User: The target is small ribosomal subunit protein uS15c from Mamiellales: MTRPNLDDESIQMFKTGPNDTGSSSLQIALLTKRIESLTEHLLVNKKDYACQRGLRILLGQRSRLMKYLMKKDRAEYERVMDGLNLRIKSA

The starting nanobody, numbered sequentially along its chain, is: QVQLVESGGGLVQAGGSLRLSCAASGFTYTILLMAWYRQAPGKEREWVAAIISSKGKTKYADSVKGRFTISRDNAKNTVYLQMNSLKPEDTAVYYCYVFDEDQYWGQGTQVTVSA

Here is the predicted structure of the unmutated complex.
């Protein structure tokens, strides 16, 4: 099944064009939203080890997409990281 | 090297305030989740407060809502816990917790609230 509501305003800003449903930028945003939801669940369900494993998988997927986007299009990477408040600090 | 450095614990009278800090270093990516847990003698470690970095969403255990405030400085990867209206039952070792692919715990800082 597709994810609920790709028309969510908080996701729309990460589309690279009006018909974008699968870009790296959009995928990173969707993964981030799902990661946050699972993280909230784990705060009070710390022994849900299946959820912990699923969360590690999602984080790995997002990390790989972020690395890809950074190499492919640095400006877009910066836009996505800033919009999701995921900024990496460097000296 | 990943390091979590906690500070701000101590002894305070009931009704008083303390501010805990946890500075996280050694991370190459923005930390997803920063949280505080606590463990009183003879009890299990319990969640107190959390902040989820991308949206700044905060969550609190019912026992501390309205008294504790979690915040973070993303530029410094530092999380804070402002504890107001402290009660003797808040006495515990407070642990900084970070989740970023793996779980990381600080060494703990003692908070003691005297009557």
């Amino acid at each position: 099944m597709t994810r609920p509501n790709l028309d969510d305003e908080s996701i729309q800003m990460f589309k690279t064009g009006p018909n974008d449903t699968g870009s790296s930028s959009l995928q990173i945003a969707l993964l981030t939203k799902r990661i946050e939801s699972l993280t909230e669940h784990l705060l009070v369900n710390k022994k849900d080890y299946a959820c912990q494993r699923g969360l590690r998988i999602l984080l790995g997927q997002r990390s790989r997409l972020m690395k890809y986007l950074m190499k492919k299009d640095r400006a877009e990477y910066e836009r996505v990281m800033d919009g999701l408040n995921l900024r990496i600090k460097s000296a | 090297q990943v390091q979590l450095v906690e500070s701000g614990g101590g002894l305070v009278q009931a009704g008083g305030s303390l501010r805990l800090s946890c500075a996280a270093s050694g991370f190459t990516y923005t930390i997803l989740l920063m949280a505080w847990y606590r463990q009183a003698p003879g009890k299990e470690r319990e969640w107190v407060a959390a902040i989820i970095s991308s949206k700044g969403k905060t969550k609190y255990a019912d026992s501390v809502k309205g008294r504790f405030t979690i915040s973070r400085d993303n530029a410094k990867n530092t999380v804070y816990l402002q504890m107001n209206s402290l009660k003797p039952e808040d006495t515990a070792v407070y642990y900084c917790y970070v989740f970023d692919e793996d779980q990381y715990w600080g060494q703990g800082t003692q908070v003691t609230v005297s009557a």

Model: All structures and binding effects discussed here are predicted by computation rather than measured in a laboratory.

User: What happens with Y29Q, I52K, S54P and E101K together?

Model: These swaps span the nanobody's three CDR loops. The starting design has no dependable pose, so the old residues have no contacts to assign. The variant comes out behind in the prediction. Its placement is also uncertain, leaving no structural explanation.

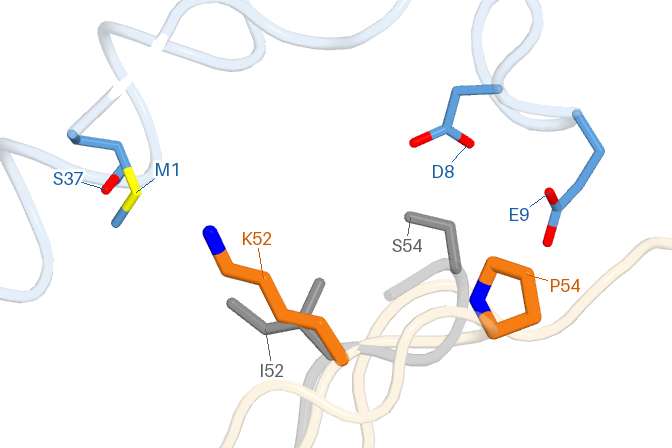
S54P and I52K near target Met1, Asp8, Glu9 and Ser37, with the old binder overlaid on the new pose; old side chains are gray, new ones orange and target residues blue. The close-ups each come from a single predicted structure, whose polar contacts are dashed; the text follows the consensus of the predictions, so the two can differ.

User: And D102T alone?

Model: Binder Asp102, in CDR3, likewise has no known partner. The prediction comes out about level, still without a settled pose, so the starting design remains the running best.

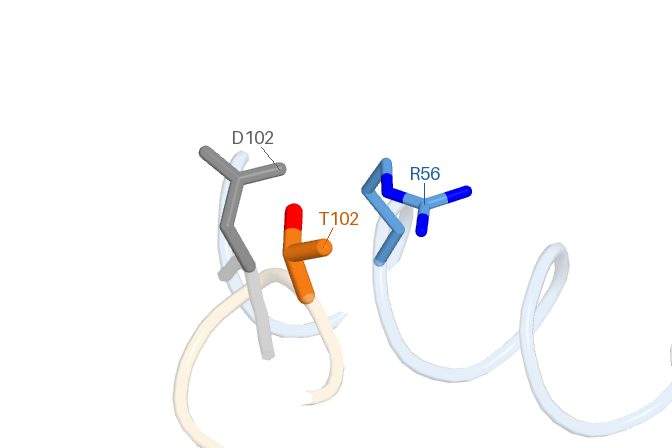
D102T beside target Arg56.

User: How about T30E, I52V, S54R and E101T?

Model: Again, none of the old residues has a reliable contact. This variant comes out ahead in the prediction and becomes the running best. A defined pose appears, with binder Glu30 in CDR1 forming a salt bridge to target Arg62. In CDR2, Val52 rests against target Thr39 and Glu40, while Arg54 grazes the target's loop around Asn85. Binder Thr101 lies against target Arg56 and hydrogen-bonds to it through the backbone. Adding an acid near one arginine may help fix the pose, but this variant cannot separate the swaps' effects.

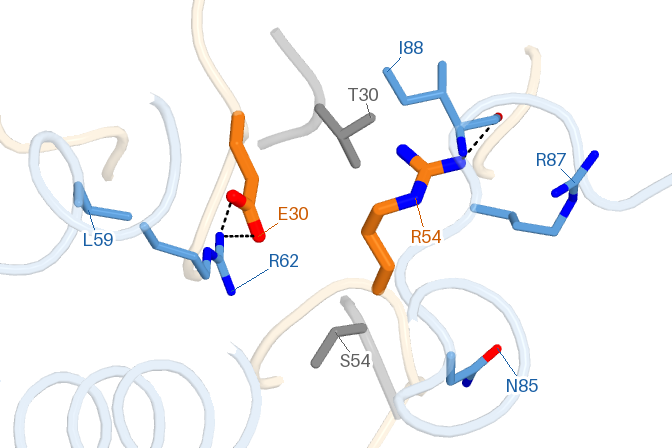
S54R and T30E with target Leu59, Arg62, Asn85, Arg87 and Ile88, the old binder overlaid on the new pose.

User: What do D100S and T101Y do?

Model: Both sit in CDR3, where Asp100 has no lasting contact and Thr101 meets target Arg56. The prediction puts the pair ahead, and both carry forward. Ser100 stays out of contact, and Tyr101 keeps the packing and backbone hydrogen bond with Arg56. Elsewhere, binder Leu32, Tyr37 and Trp47 gain contact with target Ile35, Leu43 and Val44 respectively, while binder Tyr97 leaves target Lys46. An aromatic ring offers an arginine a broad face to lie on, which may help, though either swap could be responsible.

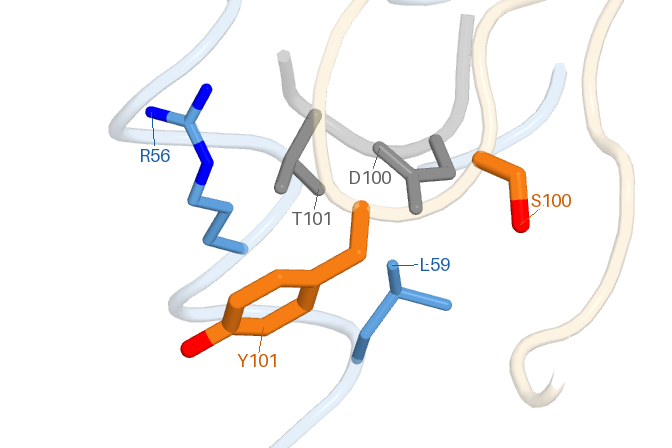
T101Y and D100S with target Arg56 and Leu59.

User: What about L33I?

Model: Binder Leu33, in CDR1, sits against Thr39 and Leu43 on a target helix. Isoleucine comes out ahead in the prediction and joins the running best. It touches target Thr39 and Leu42, and the surrounding interface shifts. Binder Tyr29 reaches target Leu59, Val52 reaches Leu43, and Arg54 forms a salt bridge with Glu36, while the framework's Tyr37 and Trp47 let go of target Leu43 and Val44. Branching closer to the backbone probably suits this largely nonpolar patch and seats the loops differently.

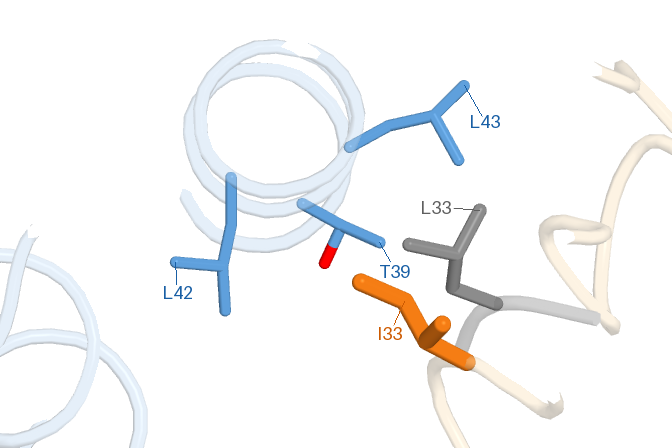
L33I with target Thr39, Leu42 and Leu43.

User: What if R54M is combined with Y101D?

Model: Binder Arg54 pairs with target Glu36 and hydrogen-bonds to the backbone of Leu84 and Asn85, while binder Tyr101 lies along target Arg56. The variant falls far behind in the prediction and is dropped. It has no reliable pose. Methionine cannot make arginine's polar bonds, and aspartate lacks tyrosine's broad surface, so either swap might be the cause.

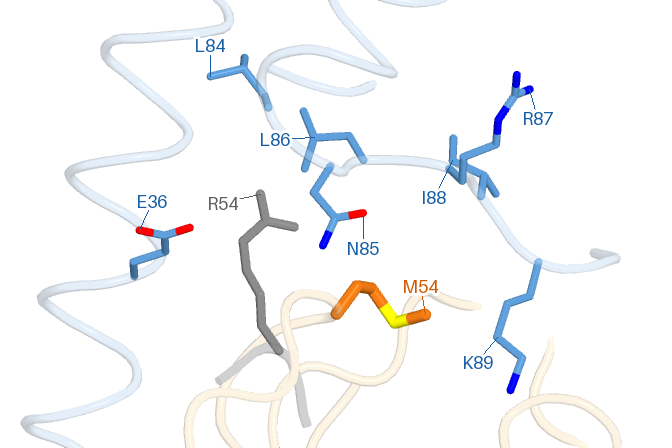
R54M with target Glu36 and the stretch from Leu84 to Lys89.

User: How do F27L and D102N fare?

Model: Binder Phe27, in CDR1, makes no persistent contact, whereas Asp102 now has a salt bridge to target Arg56. In the prediction, this pair comes out far behind. Leu27 remains off the target and Asn102 keeps only a hydrogen bond to Arg56. Binder Tyr29 also loses target Leu59, and binder Gln103 loses target Gln52. The missing charge is a plausible cause, but Phe27 may support its loop from within. The earlier D102T, made without a settled pose, cannot decide the matter.

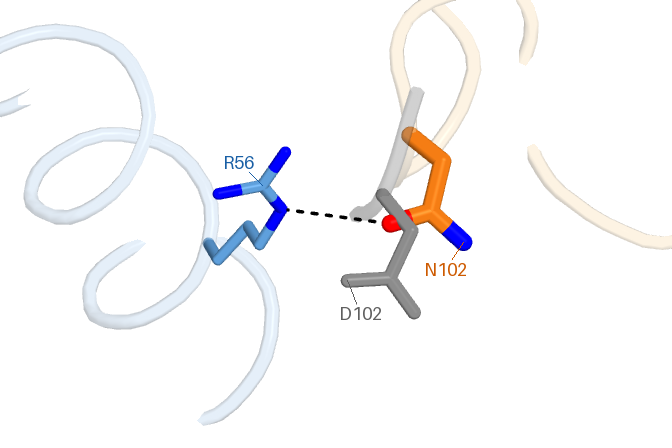
D102N beside target Arg56.

User: And I33N?

Model: Binder Ile33 nestles against target Thr39 and Leu42. Asparagine leaves the design far behind in the prediction, with no trustworthy pose. Its size is similar, but its amide needs hydrogen-bond partners that this patch probably cannot supply.

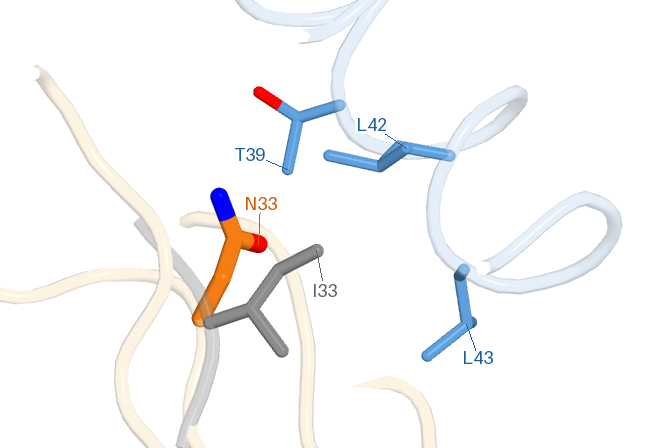
I33N with target Thr39, Leu42 and Leu43, the variant overlaid on the earlier design's pose.

User: What does E30T do?

Model: It restores the binder's original threonine in place of the glutamate paired with target Arg62. The prediction places it far behind the running best. The pose becomes uncertain, and because this is a lone swap, it suggests that Glu30's salt bridge anchors the complex. Threonine is both shorter and uncharged.

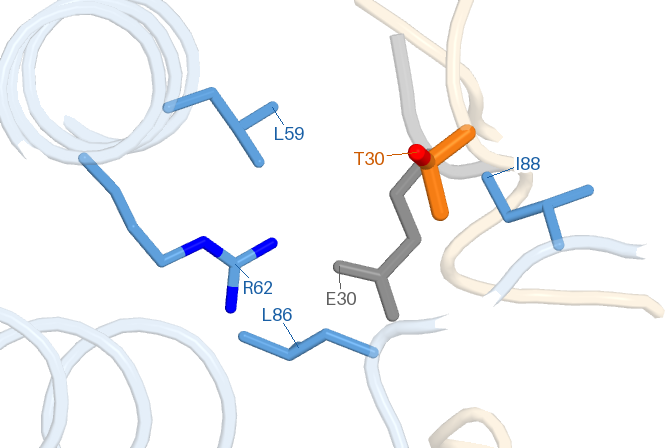
E30T with target Leu59, Arg62, Leu86 and Ile88.

User: What about S53M?

Model: Binder Ser53, in CDR2, has no consistent contact with the target. Methionine comes out ahead in the prediction and is kept. It makes no steady contact either, although binder Lys57 now leans on target Glu40 and binder Gln103 leaves target Gln52. The contacts do not clearly explain the gain; an effect on loop shape is possible.

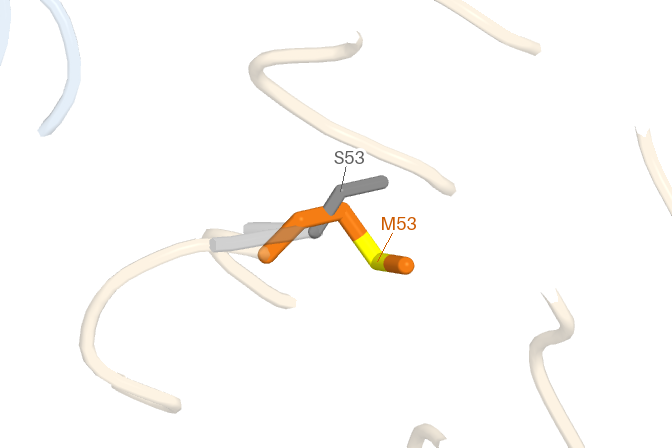
S53M, with no target residue close enough to be shown.

User: How does L32R do?

Model: Binder Leu32, in CDR1, fits against target Ile35, Leu55 and Leu59. This variant lands far behind in the prediction and loses its defined pose. Pressing a charged group into that hydrophobic cluster would probably cost its favorable contact with water and offer little in return.

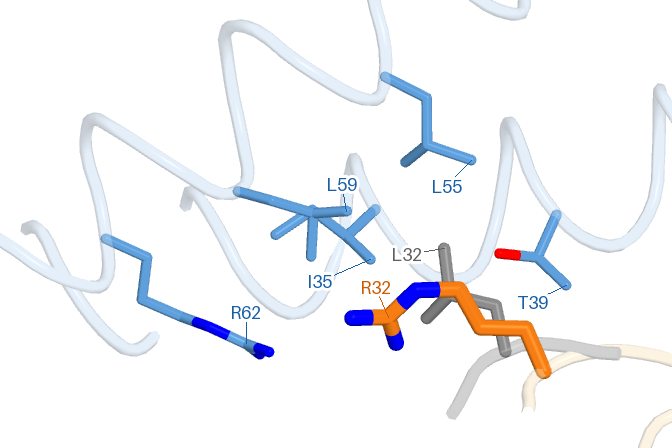
L32R with target Ile35, Thr39, Leu55, Leu59 and Arg62.

User: And K55R?

Model: Binder Lys55, in CDR2, only brushes target Glu36 and Glu40. The variant comes out roughly even in the prediction, so lysine stays. Arg55 does form a salt bridge with Glu36, but a charge pair at the rim may gain little over contact with water.

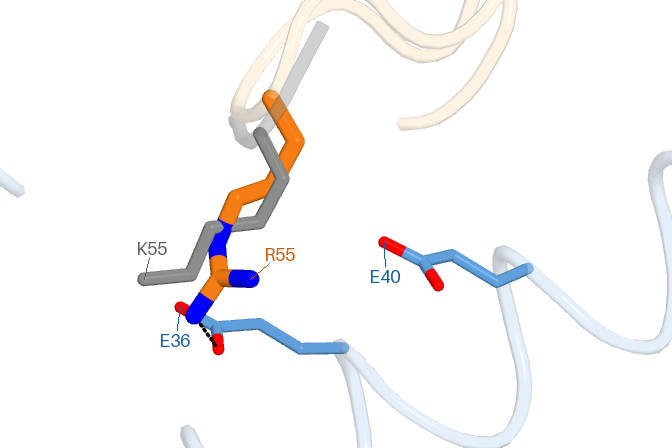
K55R with target Glu36 and Glu40.

User: What happens with Y29F?

Model: Binder Tyr29 rests on target Leu59 and Ser63. The prediction shows essentially no change, and tyrosine is retained. Phe29 keeps the Leu59 contact without Ser63, suggesting that the hydroxyl adds little to what the ring provides.

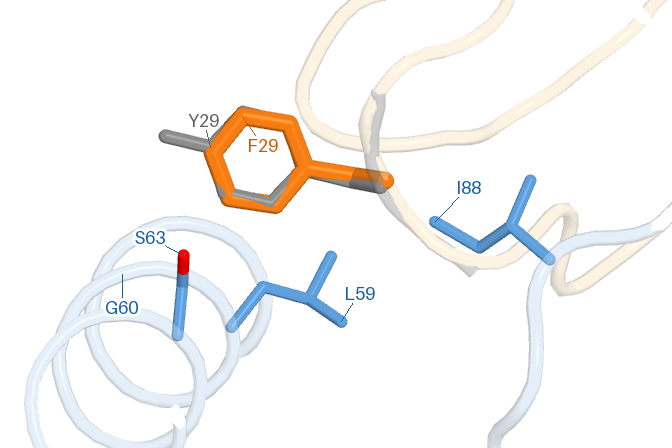
Y29F with target Leu59, Gly60, Ser63 and Ile88.

User: What about E30L with I33V?

Model: Binder Glu30 pairs with target Arg62, and binder Ile33 now touches target Thr39, Leu42 and Leu43. Together the swaps come out far behind in the prediction. No dependable pose remains. Losing the acid could be enough, given E30T, so this says little about valine's smaller side chain by itself.

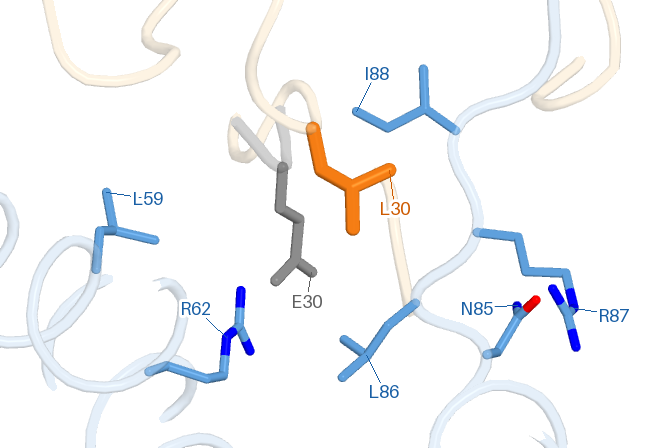
E30L with target Leu59, Arg62 and the stretch from Asn85 to Ile88.

User: And R54S?

Model: Binder Arg54 lies against target Glu36, forms a salt bridge with it and hydrogen-bonds to the backbone of Leu84, but also sits near the positive Arg62. Serine comes out about level in the prediction, and the running best keeps arginine. Ser54 merely skims Glu36, so arginine's bonds appear dispensable, perhaps because repulsion from Arg62 offsets them. That casts more suspicion on Y101D in the earlier pair, although R54M is never tested alone.

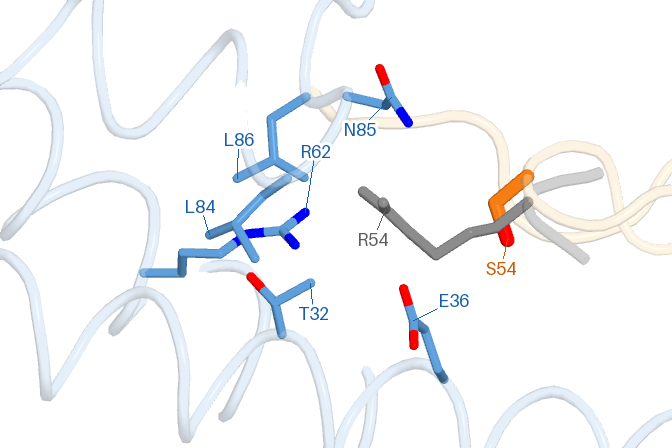
R54S with target Thr32, Glu36, Arg62, Leu84, Asn85 and Leu86.

User: What does E30Y do?

Model: It puts an aromatic ring where binder Glu30 meets target Arg62. The variant trails far behind in the prediction. A pose survives, with Tyr30 against target Leu86 and Ile88, while binder Arg54 gains target Thr32 and moves clear of Arg62. That new packing apparently cannot replace the salt bridge, which fits the results with threonine and leucine.

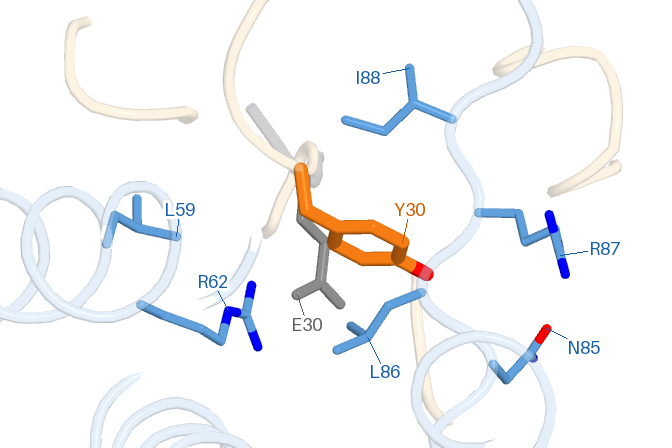
E30Y with target Leu59, Arg62 and the stretch from Asn85 to Ile88.

User: How about Y29M, I33W, A50K and K55H?

Model: Binder Tyr29 covers target Leu59 and Ser63, and binder Ile33 meets target Thr39, Leu42 and Leu43. In CDR2, Ala50 grazes target Leu43, and Lys55 grazes Glu36 and Glu40. The combination comes out far behind in the prediction, without a reliable pose. Tryptophan may crowd isoleucine's space, or lysine may bring charge too near Leu43, but no single swap can be blamed.

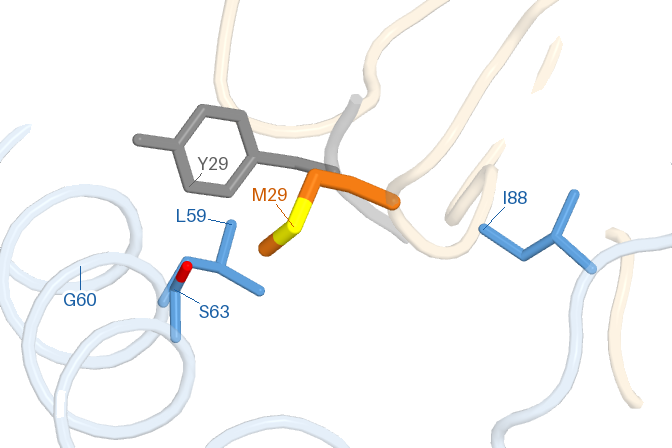
Y29M with target Leu59, Gly60, Ser63 and Ile88.

User: And L32I?

Model: Binder Leu32 contacts target Ile35, Leu55 and Leu59. Its isomer comes out behind in the prediction, so leucine stays. Ile32 touches Thr39 and Leu59 but misses Ile35 and Leu55. Binder Lys57 also loses its packing on target Glu40, and binder Tyr101 its packing on target Leu59. Leucine's branch, farther from the backbone, probably reaches into the cluster better, so shape seems to matter as well as hydrophobicity.

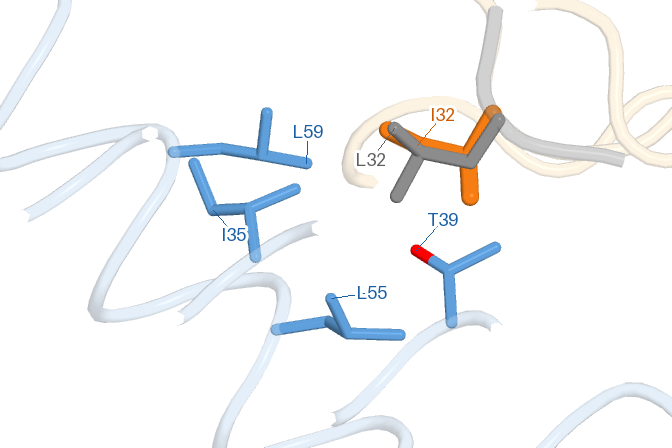
L32I with target Ile35, Thr39, Leu55 and Leu59.

User: What about K57Y?

Model: Binder Lys57, in CDR2, lies across target Glu40 and Leu43 and forms a salt bridge with Glu40. The prediction is about unchanged, and the swap is not kept. Tyr57 only lightly touches Leu43, suggesting that this charge pair is also optional.

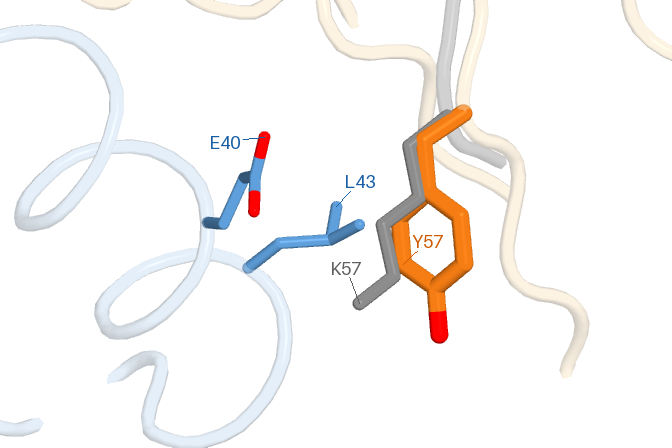
K57Y with target Glu40 and Leu43.

User: Which design is best overall, and what does this target want from a binder?

Model: The best carries T30E, L33I, I52V, S53M, S54R, D100S and T101Y, the last following E101T. It comes out far ahead of the start in the prediction, with a confidently modelled interface.

Its sequence is: QVQLVESGGGLVQAGGSLRLSCAASGFTYEILIMAWYRQAPGKEREWVAAIVMRKGKTKYADSVKGRFTISRDNAKNTVYLQMNSLKPEDTAVYYCYVFSYDQYWGQGTQVTVSA

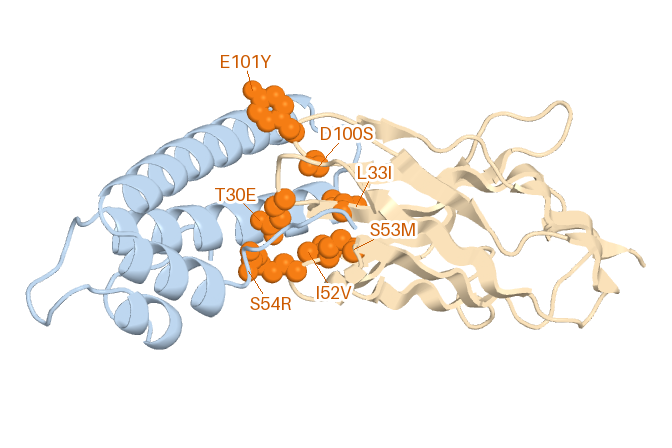
The whole final complex, with the target pale blue, the binder pale orange and side chains that differ from the start as orange spheres.

The predictions favor a closely fitted hydrophobic center with acids facing the target's arginines. The clearest evidence is in the binder's CDR1: glutamate at 30 for target Arg62, leucine at 32 for target Ile35, Leu55 and Leu59, and isoleucine at 33 for target Thr39, Leu42 and Leu43. Either tyrosine or phenylalanine serves at binder position 29, over target Leu59.

In CDR3, the predictions favor keeping Tyr101 and Asp102 against target Arg56, though the evidence comes from combined swaps. Binder Phe99, against target Leu42, Gln52 and Leu55, also contributes contacts but is untested. In CDR2, Val52 covers target Thr39 and Leu43, and methionine is favored at 53 for unclear reasons. Binder positions 54, 55 and 57 are more forgiving, with salt bridges to target Glu36 and Glu40 making little predicted difference.

The changes to avoid, on these predictions, are removing the acid at binder position 30, putting charged or polar side chains at 32 or 33, and treating leucine and isoleucine as interchangeable there.